# Mutating a minibinder against a bacterial ABM domain-containing protein

The target was a bacterial ABM domain-containing protein: MNNIGLLARIEAKPEYADDIARMLTEALRLAEEEKGTVTWFAFREDATTFGVFDTFENDEDRTEHLRGRIAAALTDAADTMLASAPDIRPVDLLAVKLP

The starting design was a 76-residue minibinder: SEAMRDDLWFRILIILYIVQRTGRRDPRVAPQVAEIEKRAEEARKVYEGGGSLEEMEKKFEEFDEAVEAFLAVLRQ

The predicted pose of the binder on its target:
Amino acid sequence: MNNIGLLARIEAKPEYADDIARMLTEALRLAEEEKGTVTWFAFREDATTFGVFDTFENDEDRTEHLRGRIAAALTDAADTMLASAPDIRPVDLLAVKLP
Amino acid sequence: SEAMRDDLWFRILIILYIVQRTGRRDPRVAPQVAEIEKRAEEARKVYEGGGSLEEMEKKFEEFDEAVEAFLAVLRQ
């Protein structure tokens, strides 16, 4: 059952925007390996603005995701490729519709 | 390595924020959150005091150990 999520906003430096897009696209494989990550969406809002929205059944699975390889890759990229530190916010899901 | 020191500190901050939110909703983990906060403060002193990457890695490991204890309580 999906209960909670994380909403991340990622601002890339212009010269690294396509690298960030590629990194997020390739991160799908890592998300698929995470059994506790119920859904995972990476998206591009405009030329340099990206986001990730993912969902979990419980706080344990959400915290484990933050200790995982996707979060590590994002923080490793931050100083070089991002205009600012990622903005990562916990959310409670009020309603869910899945296929 | 200045970038790598920054990366470790950013990870601590993100995890700390999430752990603190969980603790406000689940009092079973209050002792674990307190220990996590203590270790985050020790990491902050090293980070802001110009500690080496090796020192920051050690503080991150100590912080992560406290997070593991927190997760163990949540699993109950």

All the structures and binding effects described here came from computation, and none from experiment.

## Trial 1: I to K at position 15, E to L at position 68

The starting design served as the first template, the best design so far on which each trial was built. Changing I to K at position 15 and E to L at position 68 was predicted to diminish binding. The binder's I15, on helix 1, had grazed target L66 and R67, while its E68, on helix 3, had formed a salt bridge with that same arginine. The variant could not be placed reliably, and neither mutation could be blamed alone.

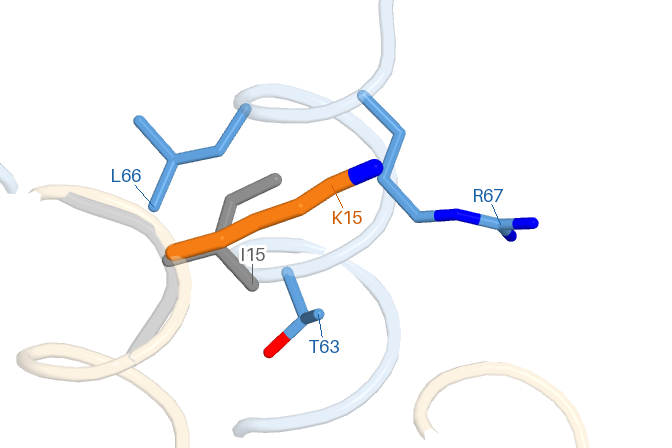
I to K at position 15, overlaid on the template's pose, with the old side chain gray, the new one orange, and target T63, L66 and R67 blue. In every panel, a dashed line is a polar contact in that particular model; the text goes by what most predictions agree on, which may be fewer bonds.

## Trial 2: E to Q at position 68

On its own, E to Q at position 68 left predicted binding about the same. The neutral glutamine gave up the salt bridge to target R67, but also removed a negative charge near target E64. Those effects may have cancelled, and the template stayed.

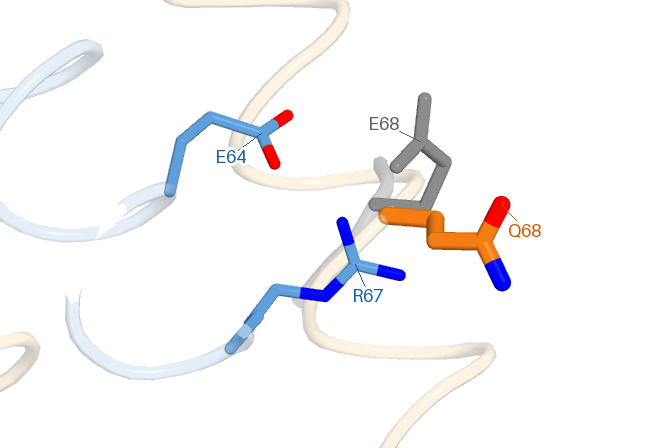
E to Q at position 68, beside target E64 and R67.

## Trial 3: T to I at position 22, V to R at position 67

Pairing T to I at position 22 with V to R at position 67 gave a poorer predicted binder. The binder's T22 had hydrogen-bonded to target D59, and its V67 had lightly touched target T63 and R67. Isoleucine lacks the hydroxyl for that bond, and the new arginine might have repelled R67, but no dependable pose emerged to check either idea.

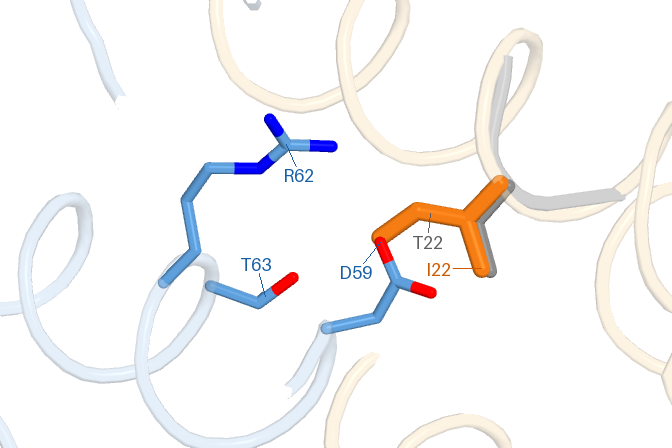
T to I at position 22, overlaid on the template's pose near target D59, R62 and T63.

## Trial 4: D to P at position 64, L to D at position 74

Two helix 3 mutations, D to P at position 64 and L to D at position 74, were together computed to be unfavorable. In the template, D64 had paired with target R67, and L74 had rested against target D59 and E60. The variant's placement was uncertain, although proline could have disturbed the helix and aspartate could have been repelled by that acidic patch.

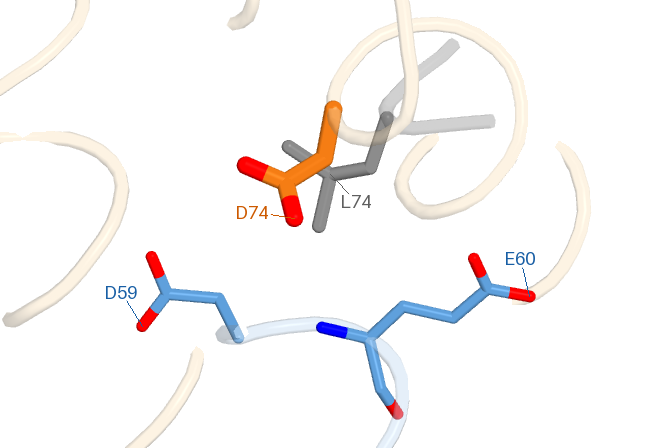
L to D at position 74, overlaid on the template's pose beside target D59 and E60.

## Trial 5: R to I at position 11

A single mutation on helix 1, R to I at position 11, was predicted to diminish binding. The long arginine side chain had lain against target T75. A shorter, branched residue perhaps fitted that surface less well, though its contacts could not be modelled with confidence.

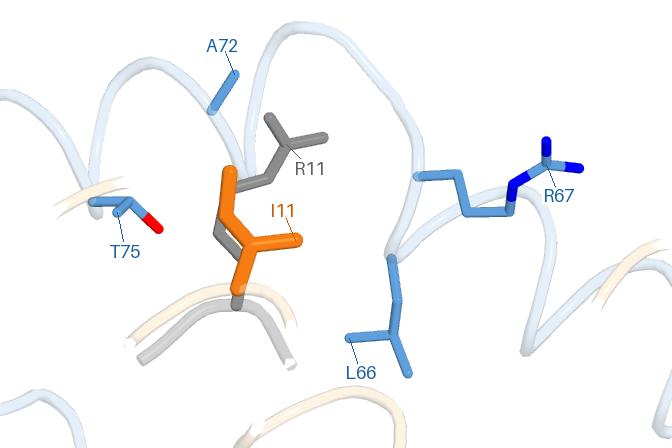
R to I at position 11, with target L66, R67, A72 and T75.

## Trial 6: V to Y at position 67

The variant with V to Y at position 67 was a poorer predicted binder. Valine had only brushed target T63 and R67, and tyrosine yielded no trustworthy pose. Since arginine here had also been part of an unfavorable pair, the site may have had little room for a large side chain.

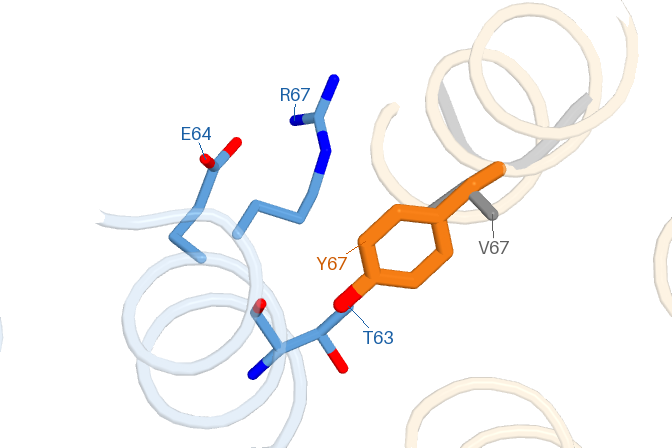
V to Y at position 67, overlaid on the template's pose near target T63, E64 and R67.

## Trial 7: E to D at position 68

Changing E to D at position 68 was computed to be roughly neutral. The shorter aspartate kept the salt bridge to target R67 and no longer sat close to target E64. That tidier arrangement of charges brought no clear advantage, so the mutation was not kept.

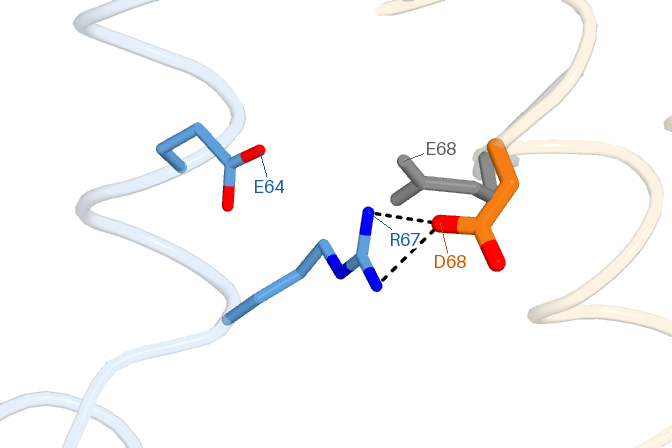
E to D at position 68, with target E64 and R67.

## Trial 8: R to K at position 11, D to H at position 64

Together, R to K at position 11 and D to H at position 64 were predicted to diminish binding. Lysine preserved the charge but not the shape of the arginine that had met target T75. Histidine removed the negative charge that had attracted target R67. Either could have mattered, and the modelled complex was too uncertain to tell.

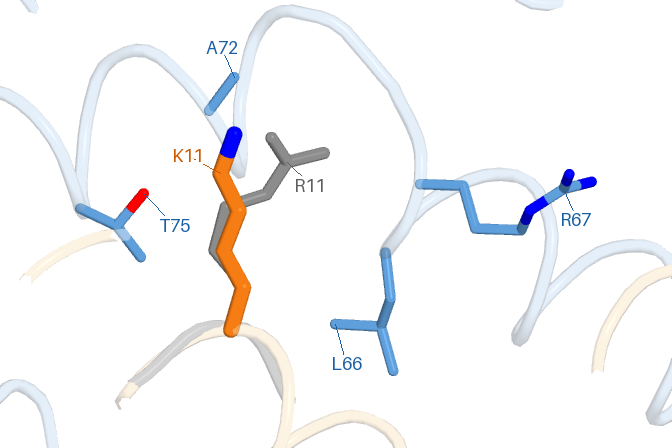
R to K at position 11, overlaid on the template's pose near target L66, R67, A72 and T75.

## Trial 9: D to S at position 6, R to V at position 75

Predicted binding hardly moved with D to S at position 6 and R to V at position 75. Serine replaced a like-charge encounter with a hydrogen bond to target D79. Valine still touched target E60, but lost arginine's salt bridges to target E60 and E64. A gain may have offset a loss, and the starting design remained the template.

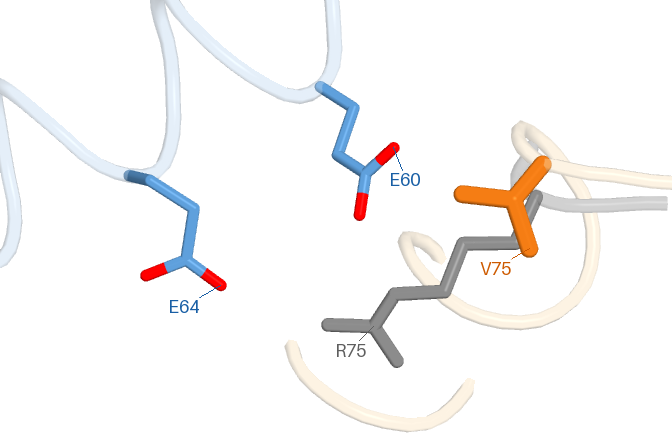
R to V at position 75, beside target E60 and E64.

## Trial 10: Y to R at position 17

Changing Y to R at position 17, on helix 1, was predicted to boost binding greatly. Tyrosine had leaned on target P90. Arginine instead formed a salt bridge with target D87 and a hydrogen bond to the backbone of target I88, despite the positive R89 on the same strand. The binder's F10, I18 and E68 also gained packing against target A78, R62 and R67, respectively. The benefit may have come from the new contacts, from removing a bulky ring, or both. This variant became the template.

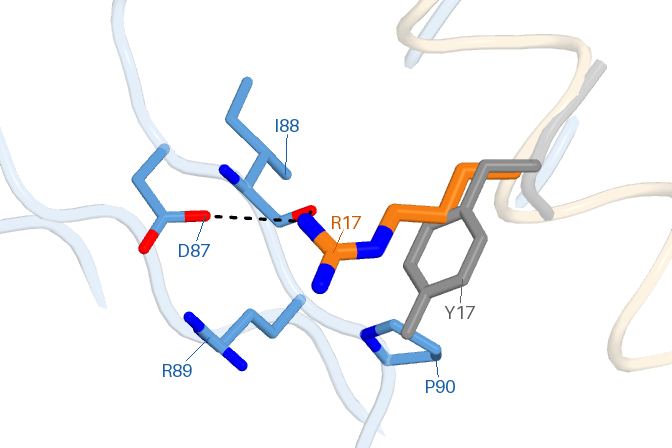
Y to R at position 17, with target D87, I88, R89 and P90.

## Trial 11: R to K at position 21

The mutation R to K at position 21 was computed to be unfavorable. Lysine retained arginine's packing against target P90 and its salt bridge to target D92, and even added a hydrogen bond to the P90 backbone. Farther along helix 1, the binder's D7 lost its packing against target T75, but the local contacts did not explain the decline.

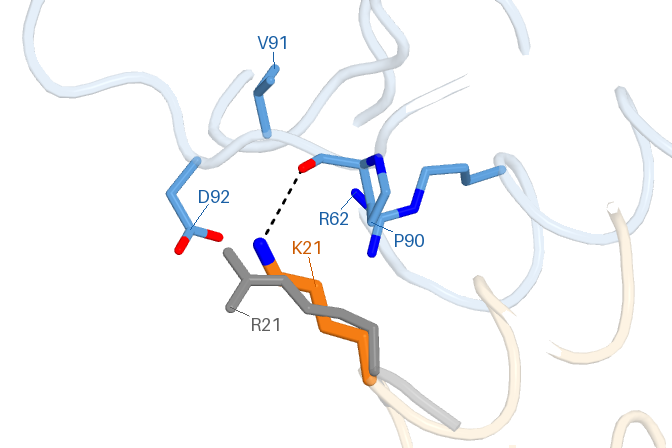
R to K at position 21, with target R62, P90, V91 and D92.

## Trial 12: R to L at position 21, D to P at position 64

Combining R to L at position 21 with D to P at position 64 produced a far poorer predicted binder. The original side chains had formed salt bridges with target D92 and R67, respectively, which neither replacement could supply. No reliable pose was found. Proline may again have strained helix 3, though it was never tested alone.

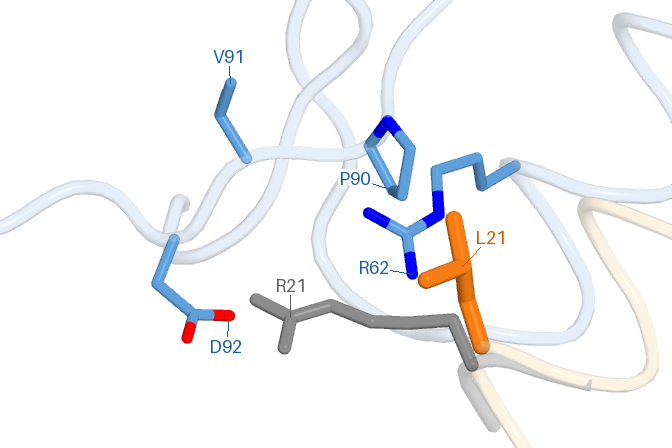
R to L at position 21, overlaid on the template's pose near target R62, P90, V91 and D92.

## Trial 13: A to L at position 3

Near the start of helix 1, A to L at position 3 was predicted to diminish binding sharply. Alanine had only skimmed target D79 in this template, whereas leucine packed against it. Crowding a charged group with a hydrophobic one may have been costly, but the contacts did not account for so large a drop.

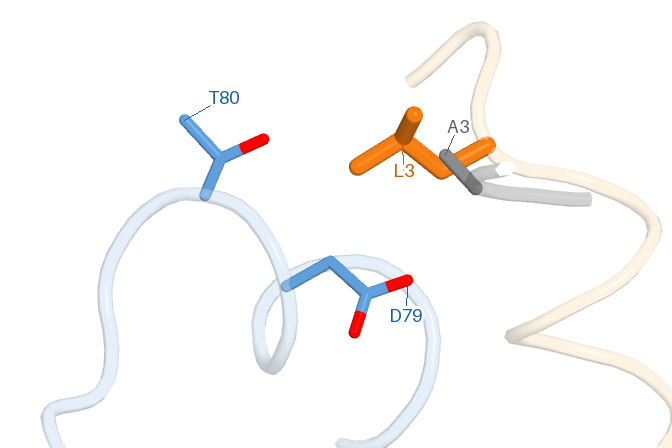
A to L at position 3, beside target D79 and T80.

## Trial 14: R to L at position 17, I to V at position 18

With R to L at position 17 and I to V at position 18, predicted binding was essentially unchanged. Leucine traded the polar contacts with target D87 and I88 for packing against target P90. Valine stayed against target R62, L66 and P90 but lost target L6, and the binder's R21 gained a hydrogen bond to the P90 backbone. The D87 salt bridge therefore seemed dispensable, at least in this pairing. The template kept R17 and I18.

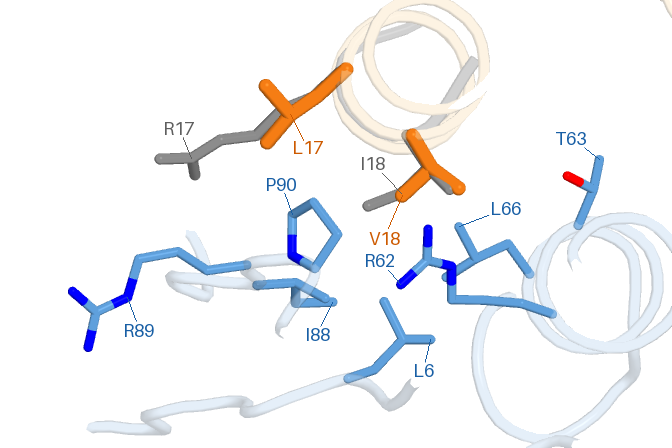
R to L at position 17 and I to V at position 18, with target residues including L6, R62, L66 and P90.

## Trial 15: D to S at position 7

The mutation D to S at position 7 was computed to be strongly favorable. Aspartate had hydrogen-bonded to target T75 and the backbone of target D76, but had also held its negative charge near that acidic residue. Serine bonded to the side chains and backbones of both, probably benefiting from the lack of repulsion. Elsewhere, the binder's R11 and I15 settled against target A72 and L66, respectively, while its R21 lost the salt bridge to target D92. S7 joined R17 in the new template.

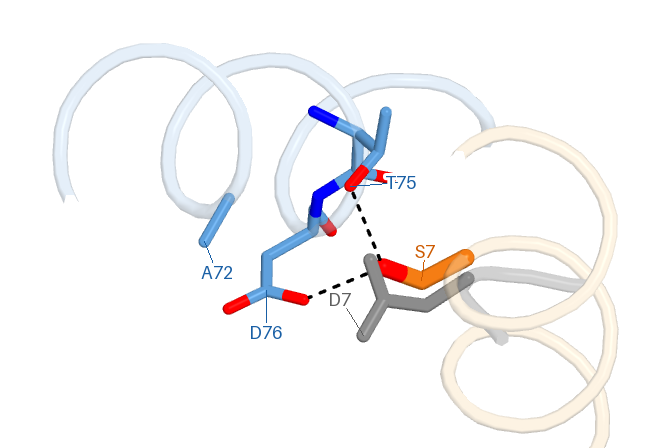
D to S at position 7, with target A72, T75 and D76.

## Trial 16: D to T at position 6

Changing D to T at position 6 made little difference to predicted binding. Threonine stayed against target D79 without aspartate's like charge, and the binder's F10 picked up contact with target P86. As the earlier serine variant had suggested, removing this charge seemed to offer little, and D6 was retained.

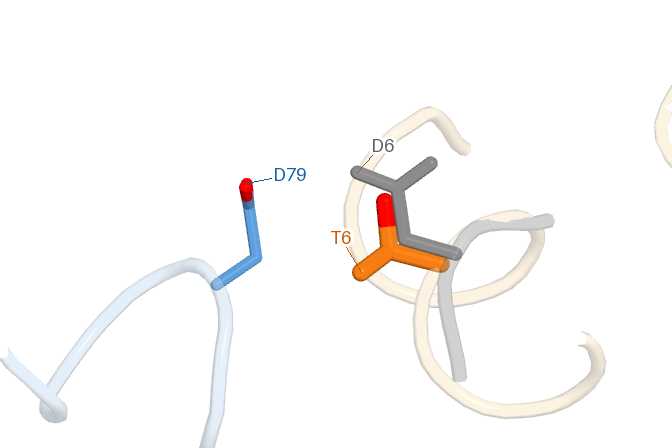
D to T at position 6, beside target D79.

## Trial 17: I to A at position 18, R to D at position 21

Introducing I to A at position 18 and R to D at position 21 gave a better predicted binder. Isoleucine had packed against target L6, R62, L66 and P90, while alanine only grazed the last three. Aspartate kept arginine's contact with target P90 and formed a salt bridge to target R62, although it lay near the negative target D92. The binder's F70 also came against target T63. The new charge pair or a closer fit may have helped, but neither mutation was isolated. Both were carried forward.

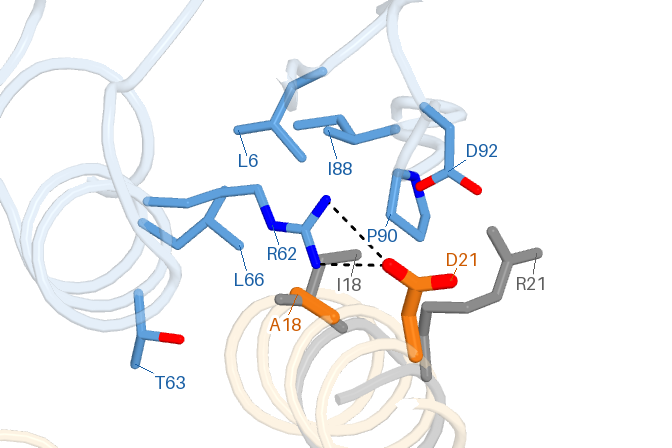
I to A at position 18 and R to D at position 21, with target residues including R62, L66, P90 and D92.

## The final design and what the predictions favored

The best design combined D to S at position 7, Y to R at position 17, I to A at position 18 and R to D at position 21. It was a far better predicted binder than the starting design.

Its sequence was: SEAMRDSLWFRILIILRAVQDTGRRDPRVAPQVAEIEKRAEEARKVYEGGGSLEEMEKKFEEFDEAVEAFLAVLRQ

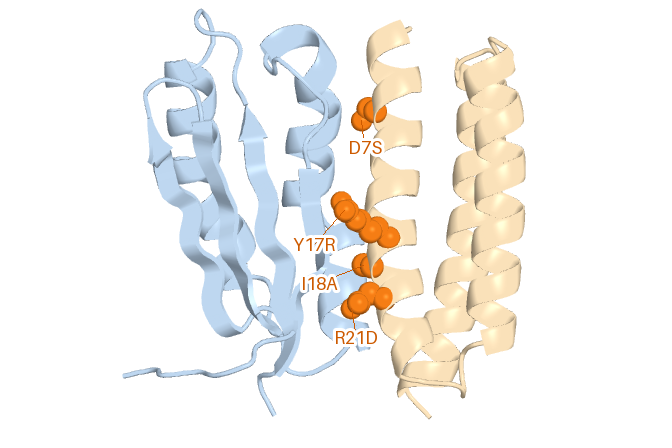
The whole final complex, with the target pale blue, the binder pale orange and the side chains that differed from the start as orange spheres.

Along binder helix 1, the predictions most clearly favored a small, neutral hydrogen-bonding residue at position 7, facing target T75 and D76, and arginine over tyrosine at position 17, facing the target strand around D87. Leucine served about as well at 17 when paired with valine at 18. Alanine at 18 and an acid at 21, near target R62, were favored as a pair. Around these sites, the binder's F10, I14 and I15 supplied hydrophobic packing, its long R11 lay against target A72 and T75, and its polar T22 and R25 engaged target D59.

On helix 3, the modelled interface used acids at binder positions 64 and 68 to meet target R67, hydrophobic residues at 70, 71 and 74 to cover the target helix, and arginine at 75 to meet target E60 and E64. The charges at 68 and 75 appeared negotiable.

The predictions argued against leucine at binder position 3, isoleucine at 11, lysine at 21 and tyrosine at 67. On the less direct evidence of paired mutations, they also favored keeping proline out of helix 3, keeping a hydroxyl at 22, and leaving positions 15 and 74 hydrophobic.